Client: What surface does this minibinder cover on the Treponema calcineurin-like phosphoesterase domain-containing protein?

Target: MKLLIISDGHGDLEKLKRIKPVADGVDALIFGGDFAAFKKIETGAPFLNELLKIHKNIFAVLGNCDEPEFEKKLKDAGISITGEVKNFAGLIFAGSGGGSKFTGMTPYERTDEELVKDLTDAFEKANITEAGNLVLVCHNPPHGAKVDKVAPMVHVGSKGITAFIEKHKPILVVSGHIHESFAVDKIGETVLVNPGALMEGRYALAEITKNEKGFEVSVELKTLD

Starting binder: MPGLSYNDLLDLAGGDEEKTKKVARKIFRKYVALFYPDFSDEELEKSAEIIWELLVAEHRANQ

Predicted starting complex, target first:
Amino acid sequence: MKLLIISDGHGDLEKLKRIKPVADGVDALIFGGDFAAFKKIETGAPFLNELLKIHKNIFAVLGNCDEPEFEKKLKDAGISITGEVKNFAGLIFAGSGGGSKFTGMTPYERTDEELVKDLTDAFEKANITEAGNLVLVCHNPPHGAKVDKVAPMVHVGSKGITAFIEKHKPILVVSGHIHESFAVDKIGETVLVNPGALMEGRYALAEITKNEKGFEVSVELKTLD
Amino acid sequence: MPGLSYNDLLDLAGGDEEKTKKVARKIFRKYVALFYPDFSDEELEKSAEIIWELLVAEHRANQ
């Protein structure tokens, strides 16, 4: 199974159109949040409308630059994975949107507990206690990896999301938010990826294969020409 | 929050490139302090400078 992983589009319709040839070659598309540009919430809806033309199988969360009310548009389009679990091709997808609480400069800032609650609520609603086939999409990265490192010895990710990962051991976690943390890493056996910002021409490709010993996940970081 | 581009910071500085670093430094210091409340003023300033330098390098590479 092949995934196109993009995030942090920030209203950039041109980059979104350029990703379509890549999207045509994959089984599903993950969008890690930030449909809208910083402080330009009106750019979110045109970006969503164009994204829906890119692939028929999309799994998405909101970012911190998106209004929380924008969630209704994702649910109406059938692409939201916030607060629920979705099944696709033998995998389950769950997600958490928004970003860590800070100064309120963005419309969707949340406490660490609120970020994690989306995931635990989704599991409770789906009656899931354990899963060996979980893919997470969390706009806010987990704490303590390359995907949340902004300086030597400085990590800005969610400790609650890290604890959720350590407990449930998803096979893959997609995050965004920190554009410069364009990276692949691991927590235990869990593969982490930040695909960078699509507005900067960055994306990732994941391949997930099932064998006798479980799932194998490979991730490549890519840049548009 | 990080997730801000150079151009976002420039806009916050009213389009003034000389003020952009000063605006960014204040934001980055506050953000680092949120996660590392026991950092000294010197550690916060050094962290903010490193984050700024990385952001500028990314911006210039994409021009």

Consultant: Mostly loops, bearing the target's Phe38, Phe102, a largely nonpolar stretch from Val150 to Val156, and the charged Glu200 and Arg202. Structures and effects alike are computed here, with nothing measured in a lab.

Client: Taking the start as the current lead, what about replacing binder Gly3 with Ser, plus Phe35 to Ile?

Consultant: The predicted effect is negative. Gly3, in the opening loop, hydrogen-bonds backbone to backbone with target His177, and Phe35, in helix 2, rests on target Val156. This design cannot be placed reliably, and neither replacement can be blamed alone.

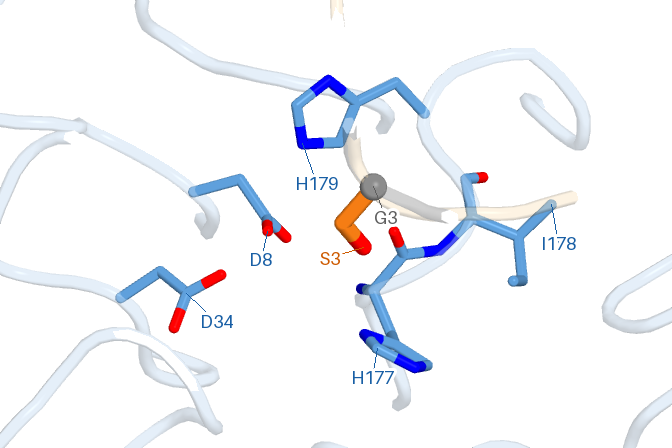
Gly3 to Ser, overlaid on the earlier pose near target His177 and His179, with old side chain gray, new orange and target blue. These views use one predicted model apiece and draw its polar contacts as dashes; only those that persist from model to model count as bonds in the text.

Client: And Tyr36 to Ile with Ser47 to Leu?

Consultant: That pair is expected to hurt. Loop residue Tyr36 lies against target Val154 and hydrogen-bonds to the neighboring Met153 and His155 backbones, while Ser47 grazes Val154. No dependable pose emerges, but losing tyrosine's hydroxyl may contribute.

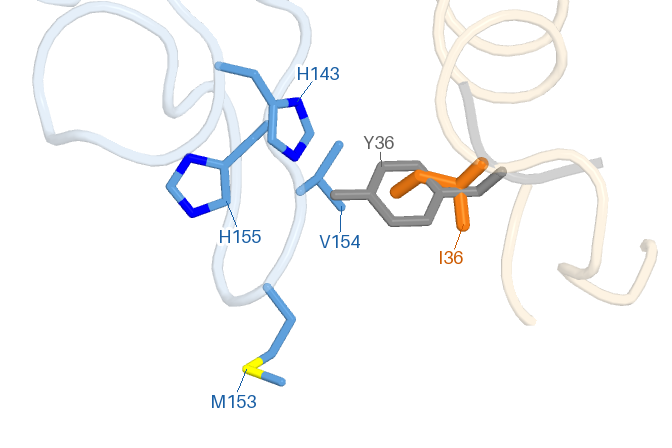
Tyr36 to Ile, overlaid on the earlier pose beside target Met153, Val154 and His155.

Client: What about Met1 to Ile with Lys30 to Gln?

Consultant: They are predicted to be harmless, without displacing the current lead. Position 1 loses a faint touch on target His177, and Gln30 leans on target Phe102 as lysine does.

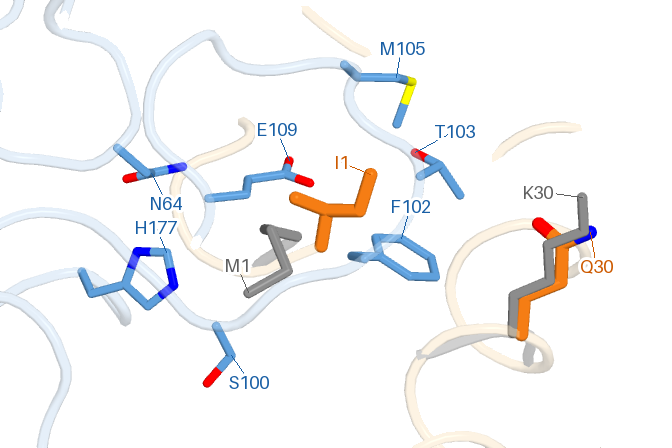
Met1 to Ile and Lys30 to Gln, with target Phe102 and His177.

Client: Lys30 to Glu alone, in helix 2?

Consultant: The predicted effect is strongly positive, making this the current lead. Position 30 leaves target Phe102, and binder Pro2 gains contact with target His177. Withdrawing from that ring may let the opening loop settle better.

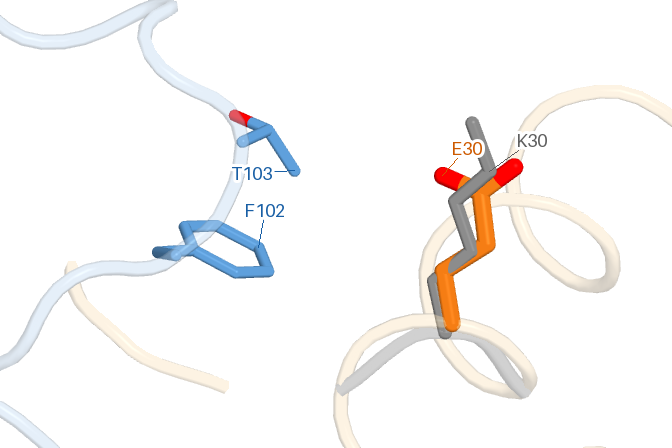
Lys30 to Glu near target Phe102 and Thr103.

Client: Ser47 to Gly, in helix 3?

Consultant: It is expected to hurt badly. Serine only brushes target Val154, yet with glycine the binder's placement becomes uncertain. Glycine's flexibility may destabilize the helix.

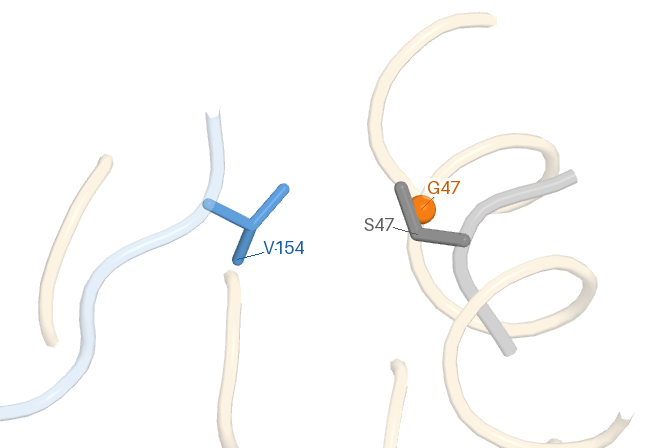
Ser47 to Gly near target Val154.

Client: How does Leu9 to Tyr fare in helix 1?

Consultant: This design is predicted to be helpful and becomes the current lead. Leucine has no lasting target contact, while tyrosine just reaches target Phe102. Binder Leu34 leaves that ring, and binder Gly3 gains a backbone hydrogen bond to target His10, so the benefit may be indirect.

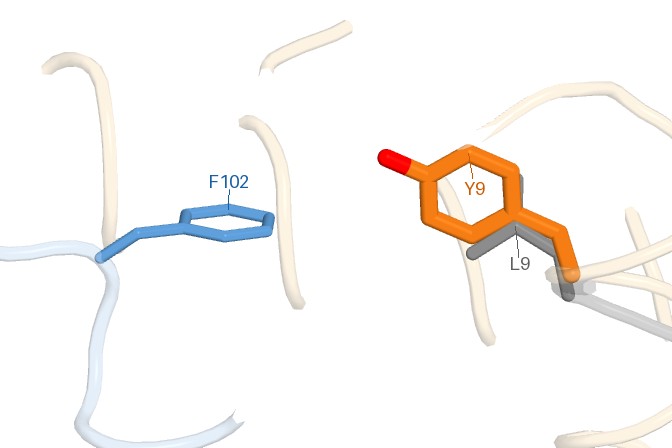
Leu9 to Tyr near target Phe102.

Client: And next door, Asp8 to Ile?

Consultant: The predicted effect is strongly negative. Both side chains meet target Phe38, but binder Met1 and Pro2 lose backbone hydrogen bonds to target Glu180 and Asn64, and Pro2 leaves target Phe102. Aspartate may help position the opening loop.

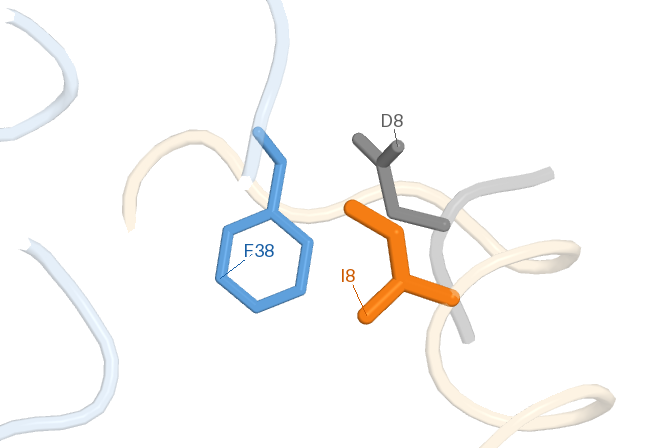
Asp8 to Ile beside target Phe38.

Client: What does Phe35 to Tyr do?

Consultant: The predicted effect is neutral, so phenylalanine stays. Either ring covers target Val156, and tyrosine's added hydrogen bond to the target's Lys101 backbone brings no evident gain.

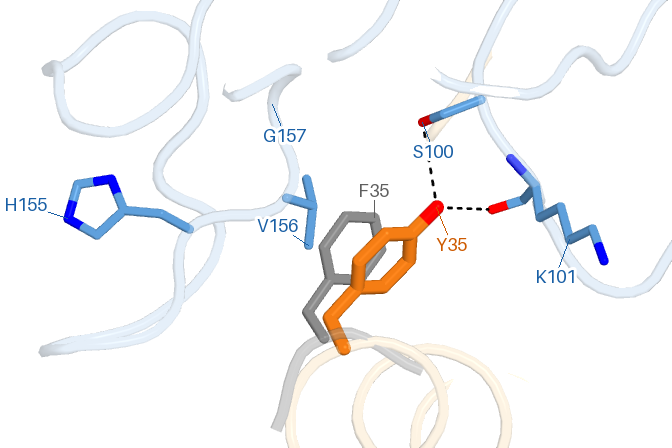
Phe35 to Tyr with target Lys101 and Val156.

Client: Asn62 to Ser, late in helix 3?

Consultant: It is expected neither to help nor to hurt, and is not kept. Both small polar side chains sit against target Glu200.

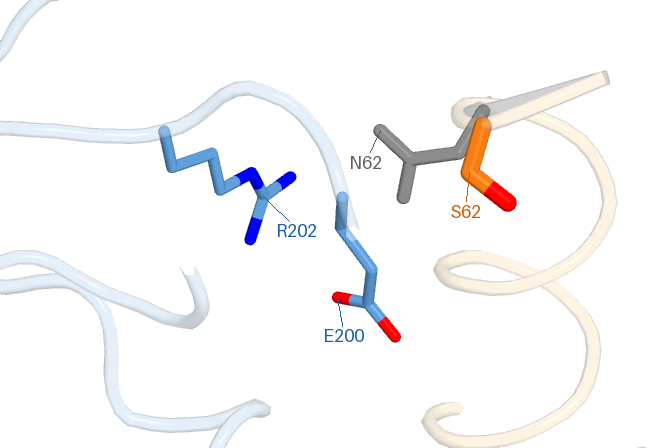
Asn62 to Ser near target Glu200 and Arg202.

Client: In the same helix, Ile50 to Glu with Leu54 to Asp?

Consultant: Together they are expected to help, and both enter the current lead. Position 50 keeps target Pro152 but loses Ala151, and position 54 trades target Glu180 for a glancing contact with Val150. Binder Tyr36 also loses its bond to target Met153. These contacts don't explain the gain, and neither replacement is isolated.

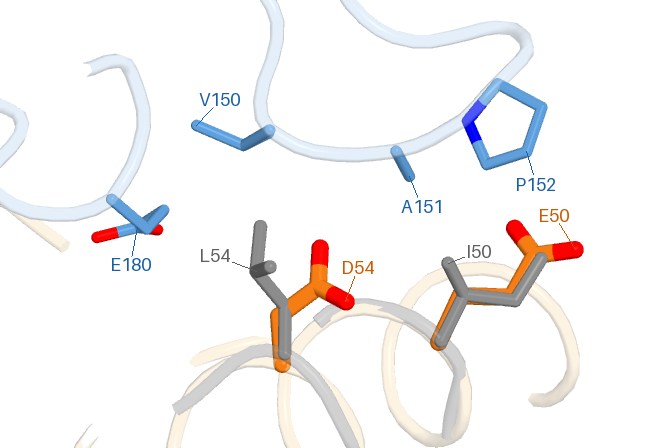
Ile50 to Glu and Leu54 to Asp, with target Val150, Pro152 and Glu180.

Client: How about Asn62 to Gln?

Consultant: It is predicted to be harmless but no better, so asparagine remains. The longer amide still meets target Glu200, suggesting that length matters little here.

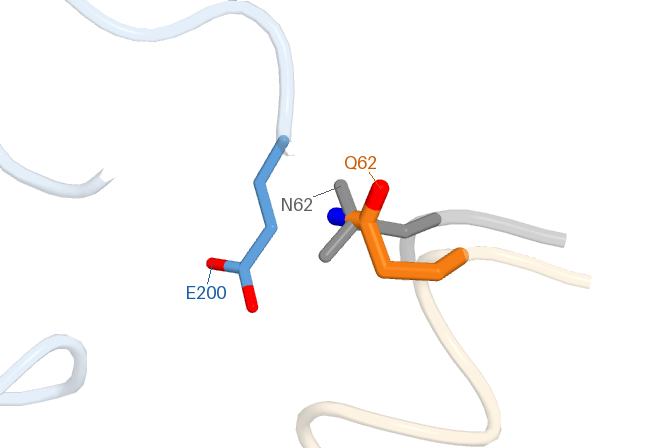
Asn62 to Gln beside target Glu200.

Client: Glu58 to Ile, also in helix 3?

Consultant: Little change is predicted, and the current lead stands. Glutamate forms a salt bridge with target Arg202 but lies near the target's acidic Glu180 and Glu200. Isoleucine touches both acids, perhaps giving up attraction and repulsion in similar measure.

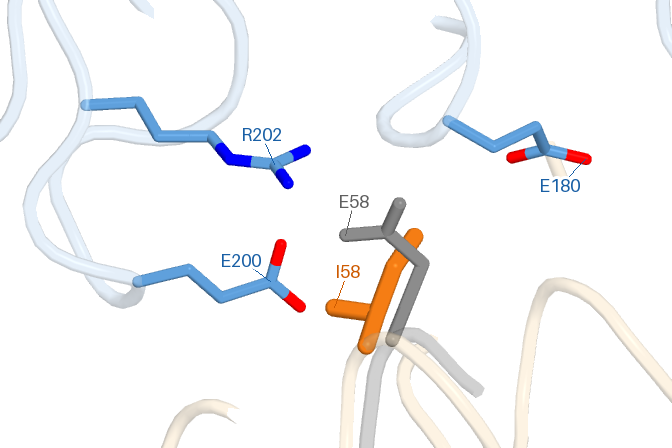
Glu58 to Ile among target Glu180, Glu200 and Arg202.

Client: Back in the opening loop, Gly3 to Phe?

Consultant: That is predicted to be very harmful. The ring reaches target Thr106 and His177, but glycine's backbone bonds to target His10 and His177 disappear. Binder Pro2 loses target Asn64 and His177, and binder Leu4 leaves target Phe102. The loop probably cannot hold its shape around such bulk.

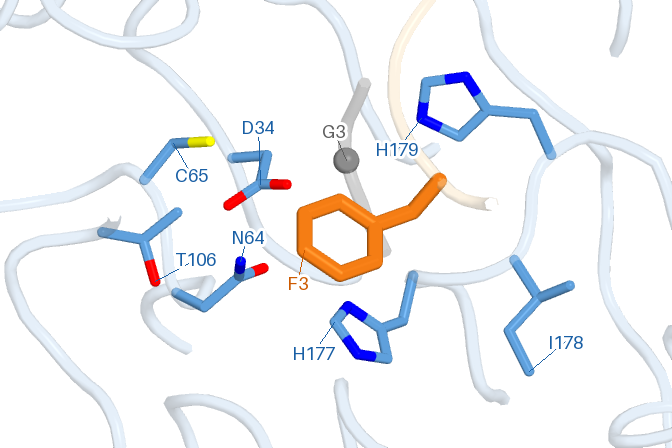
Gly3 to Phe with target Asn64, Thr106 and His177.

Client: Tyr31 to Met, in helix 2?

Consultant: The predicted effect is negative. Methionine still spans target Phe102 and Val156, but the binder's first three residues lose backbone bonds to target Glu180, Asn64 and His10. The rigid ring may brace that loop better than a flexible chain.

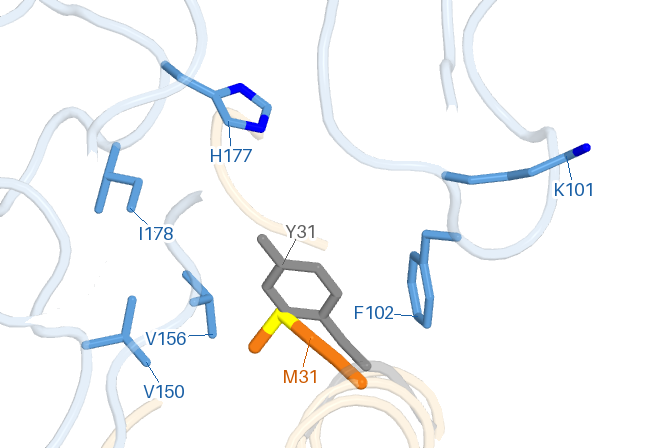
Tyr31 to Met with target Phe102 and Val156.

Client: What happens with Pro2 to Ser?

Consultant: It is expected to hurt. Serine retains the backbone bond to target Asn64 and contact with Phe102, but loses target His177, while binder Leu4 slips off Phe102. Proline's ring plausibly supplies both packing and stiffness.

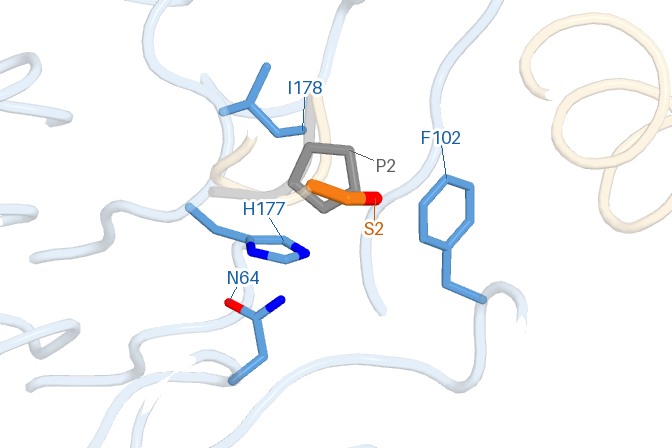
Pro2 to Ser with target Asn64, Phe102 and His177.

Client: And Glu58 to Arg?

Consultant: The predicted effect is positive, and this design becomes the current lead. Arginine exchanges the salt bridge to target Arg202 for bridges to target Glu180 and Glu200, and also touches His179. Binder Asn62 gains a bond to the target's Met199 backbone. Pairing with the acids apparently outweighs the like charges now close together (binder Arg58 with target Arg202, binder Asp54 with target Glu180) and Gly3's lost bond to target His10.

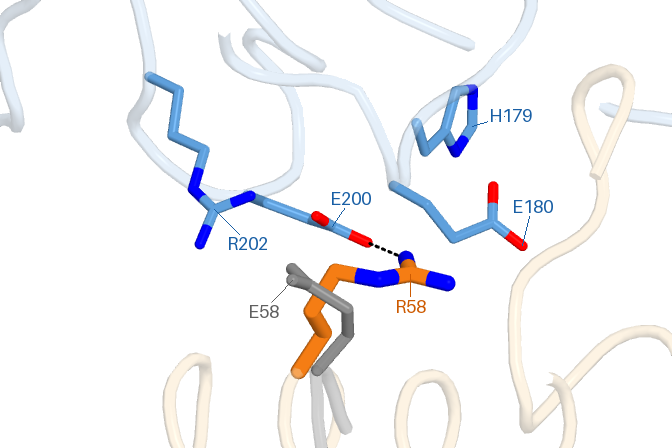
Glu58 to Arg among target His179, Glu180, Glu200 and Arg202.

Client: Glu30 to Asn with Leu34 to Gln, in helix 2?

Consultant: The pair is predicted to be harmless, and is not carried forward. Gln34 lies against target Lys101 and bonds to its backbone, where leucine hardly reaches. Asn30 loses glutamate's slight touch on target Thr103. Negative charge may be dispensable there, though the replacements could offset each other.

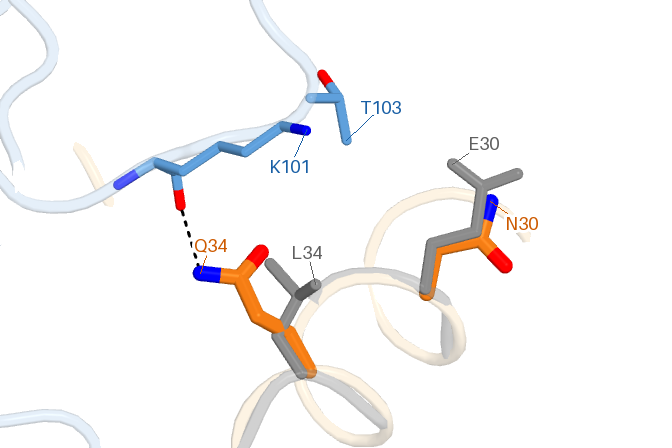
Glu30 to Asn and Leu34 to Gln near target Lys101 and Thr103.

Client: Leu4 to Ile, in the opening loop?

Consultant: No real effect is expected, so leucine stays. Both isomers offer nonpolar surface to target Phe38 and Phe102.

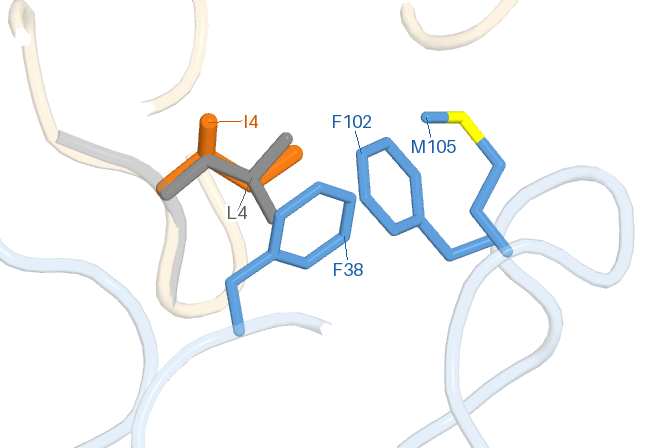
Leu4 to Ile with target Phe38, Phe102 and Met105.

Client: Which design ranks best overall?

Consultant: The one carrying Leu9 to Tyr, Lys30 to Glu, Ile50 to Glu, Leu54 to Asp and Glu58 to Arg. It ranks far above the start, with a confidently predicted interface.

Its sequence: MPGLSYNDYLDLAGGDEEKTKKVARKIFREYVALFYPDFSDEELEKSAEEIWEDLVARHRANQ

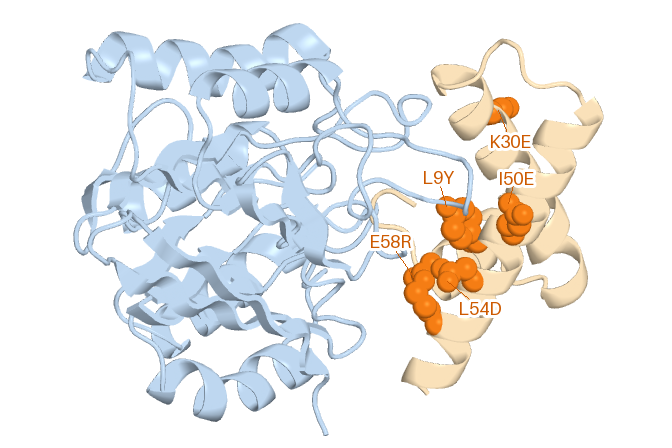
The final complex, with target pale blue, binder pale orange and side chains differing from the start as orange spheres.

Client: So what does this target want from a binder?

Consultant: The predictions favor an opening loop with rigid Pro2 and tiny Gly3, whose backbone can hydrogen-bond to the target. They favor nonpolar binder residues at 4, 12 and 27 over target Phe38, Phe102 and Met105, and aromatics at 31, 35 and 36 along target Val154 and Val156. Arginine at binder position 58 suits target Glu180 and Glu200.

In supporting roles, they favor the binder's Asp8, Tyr9, Glu50 together with Asp54, and a polar residue at 30 that stays off target Phe102. They disfavor bulk at 3, isoleucine at 8, glycine at 47, and giving up the rings at 2 or 31. An extra hydrogen bond need not help, and a replacement that keeps its own contacts can still be predicted to hurt when the opening loop loses its hold.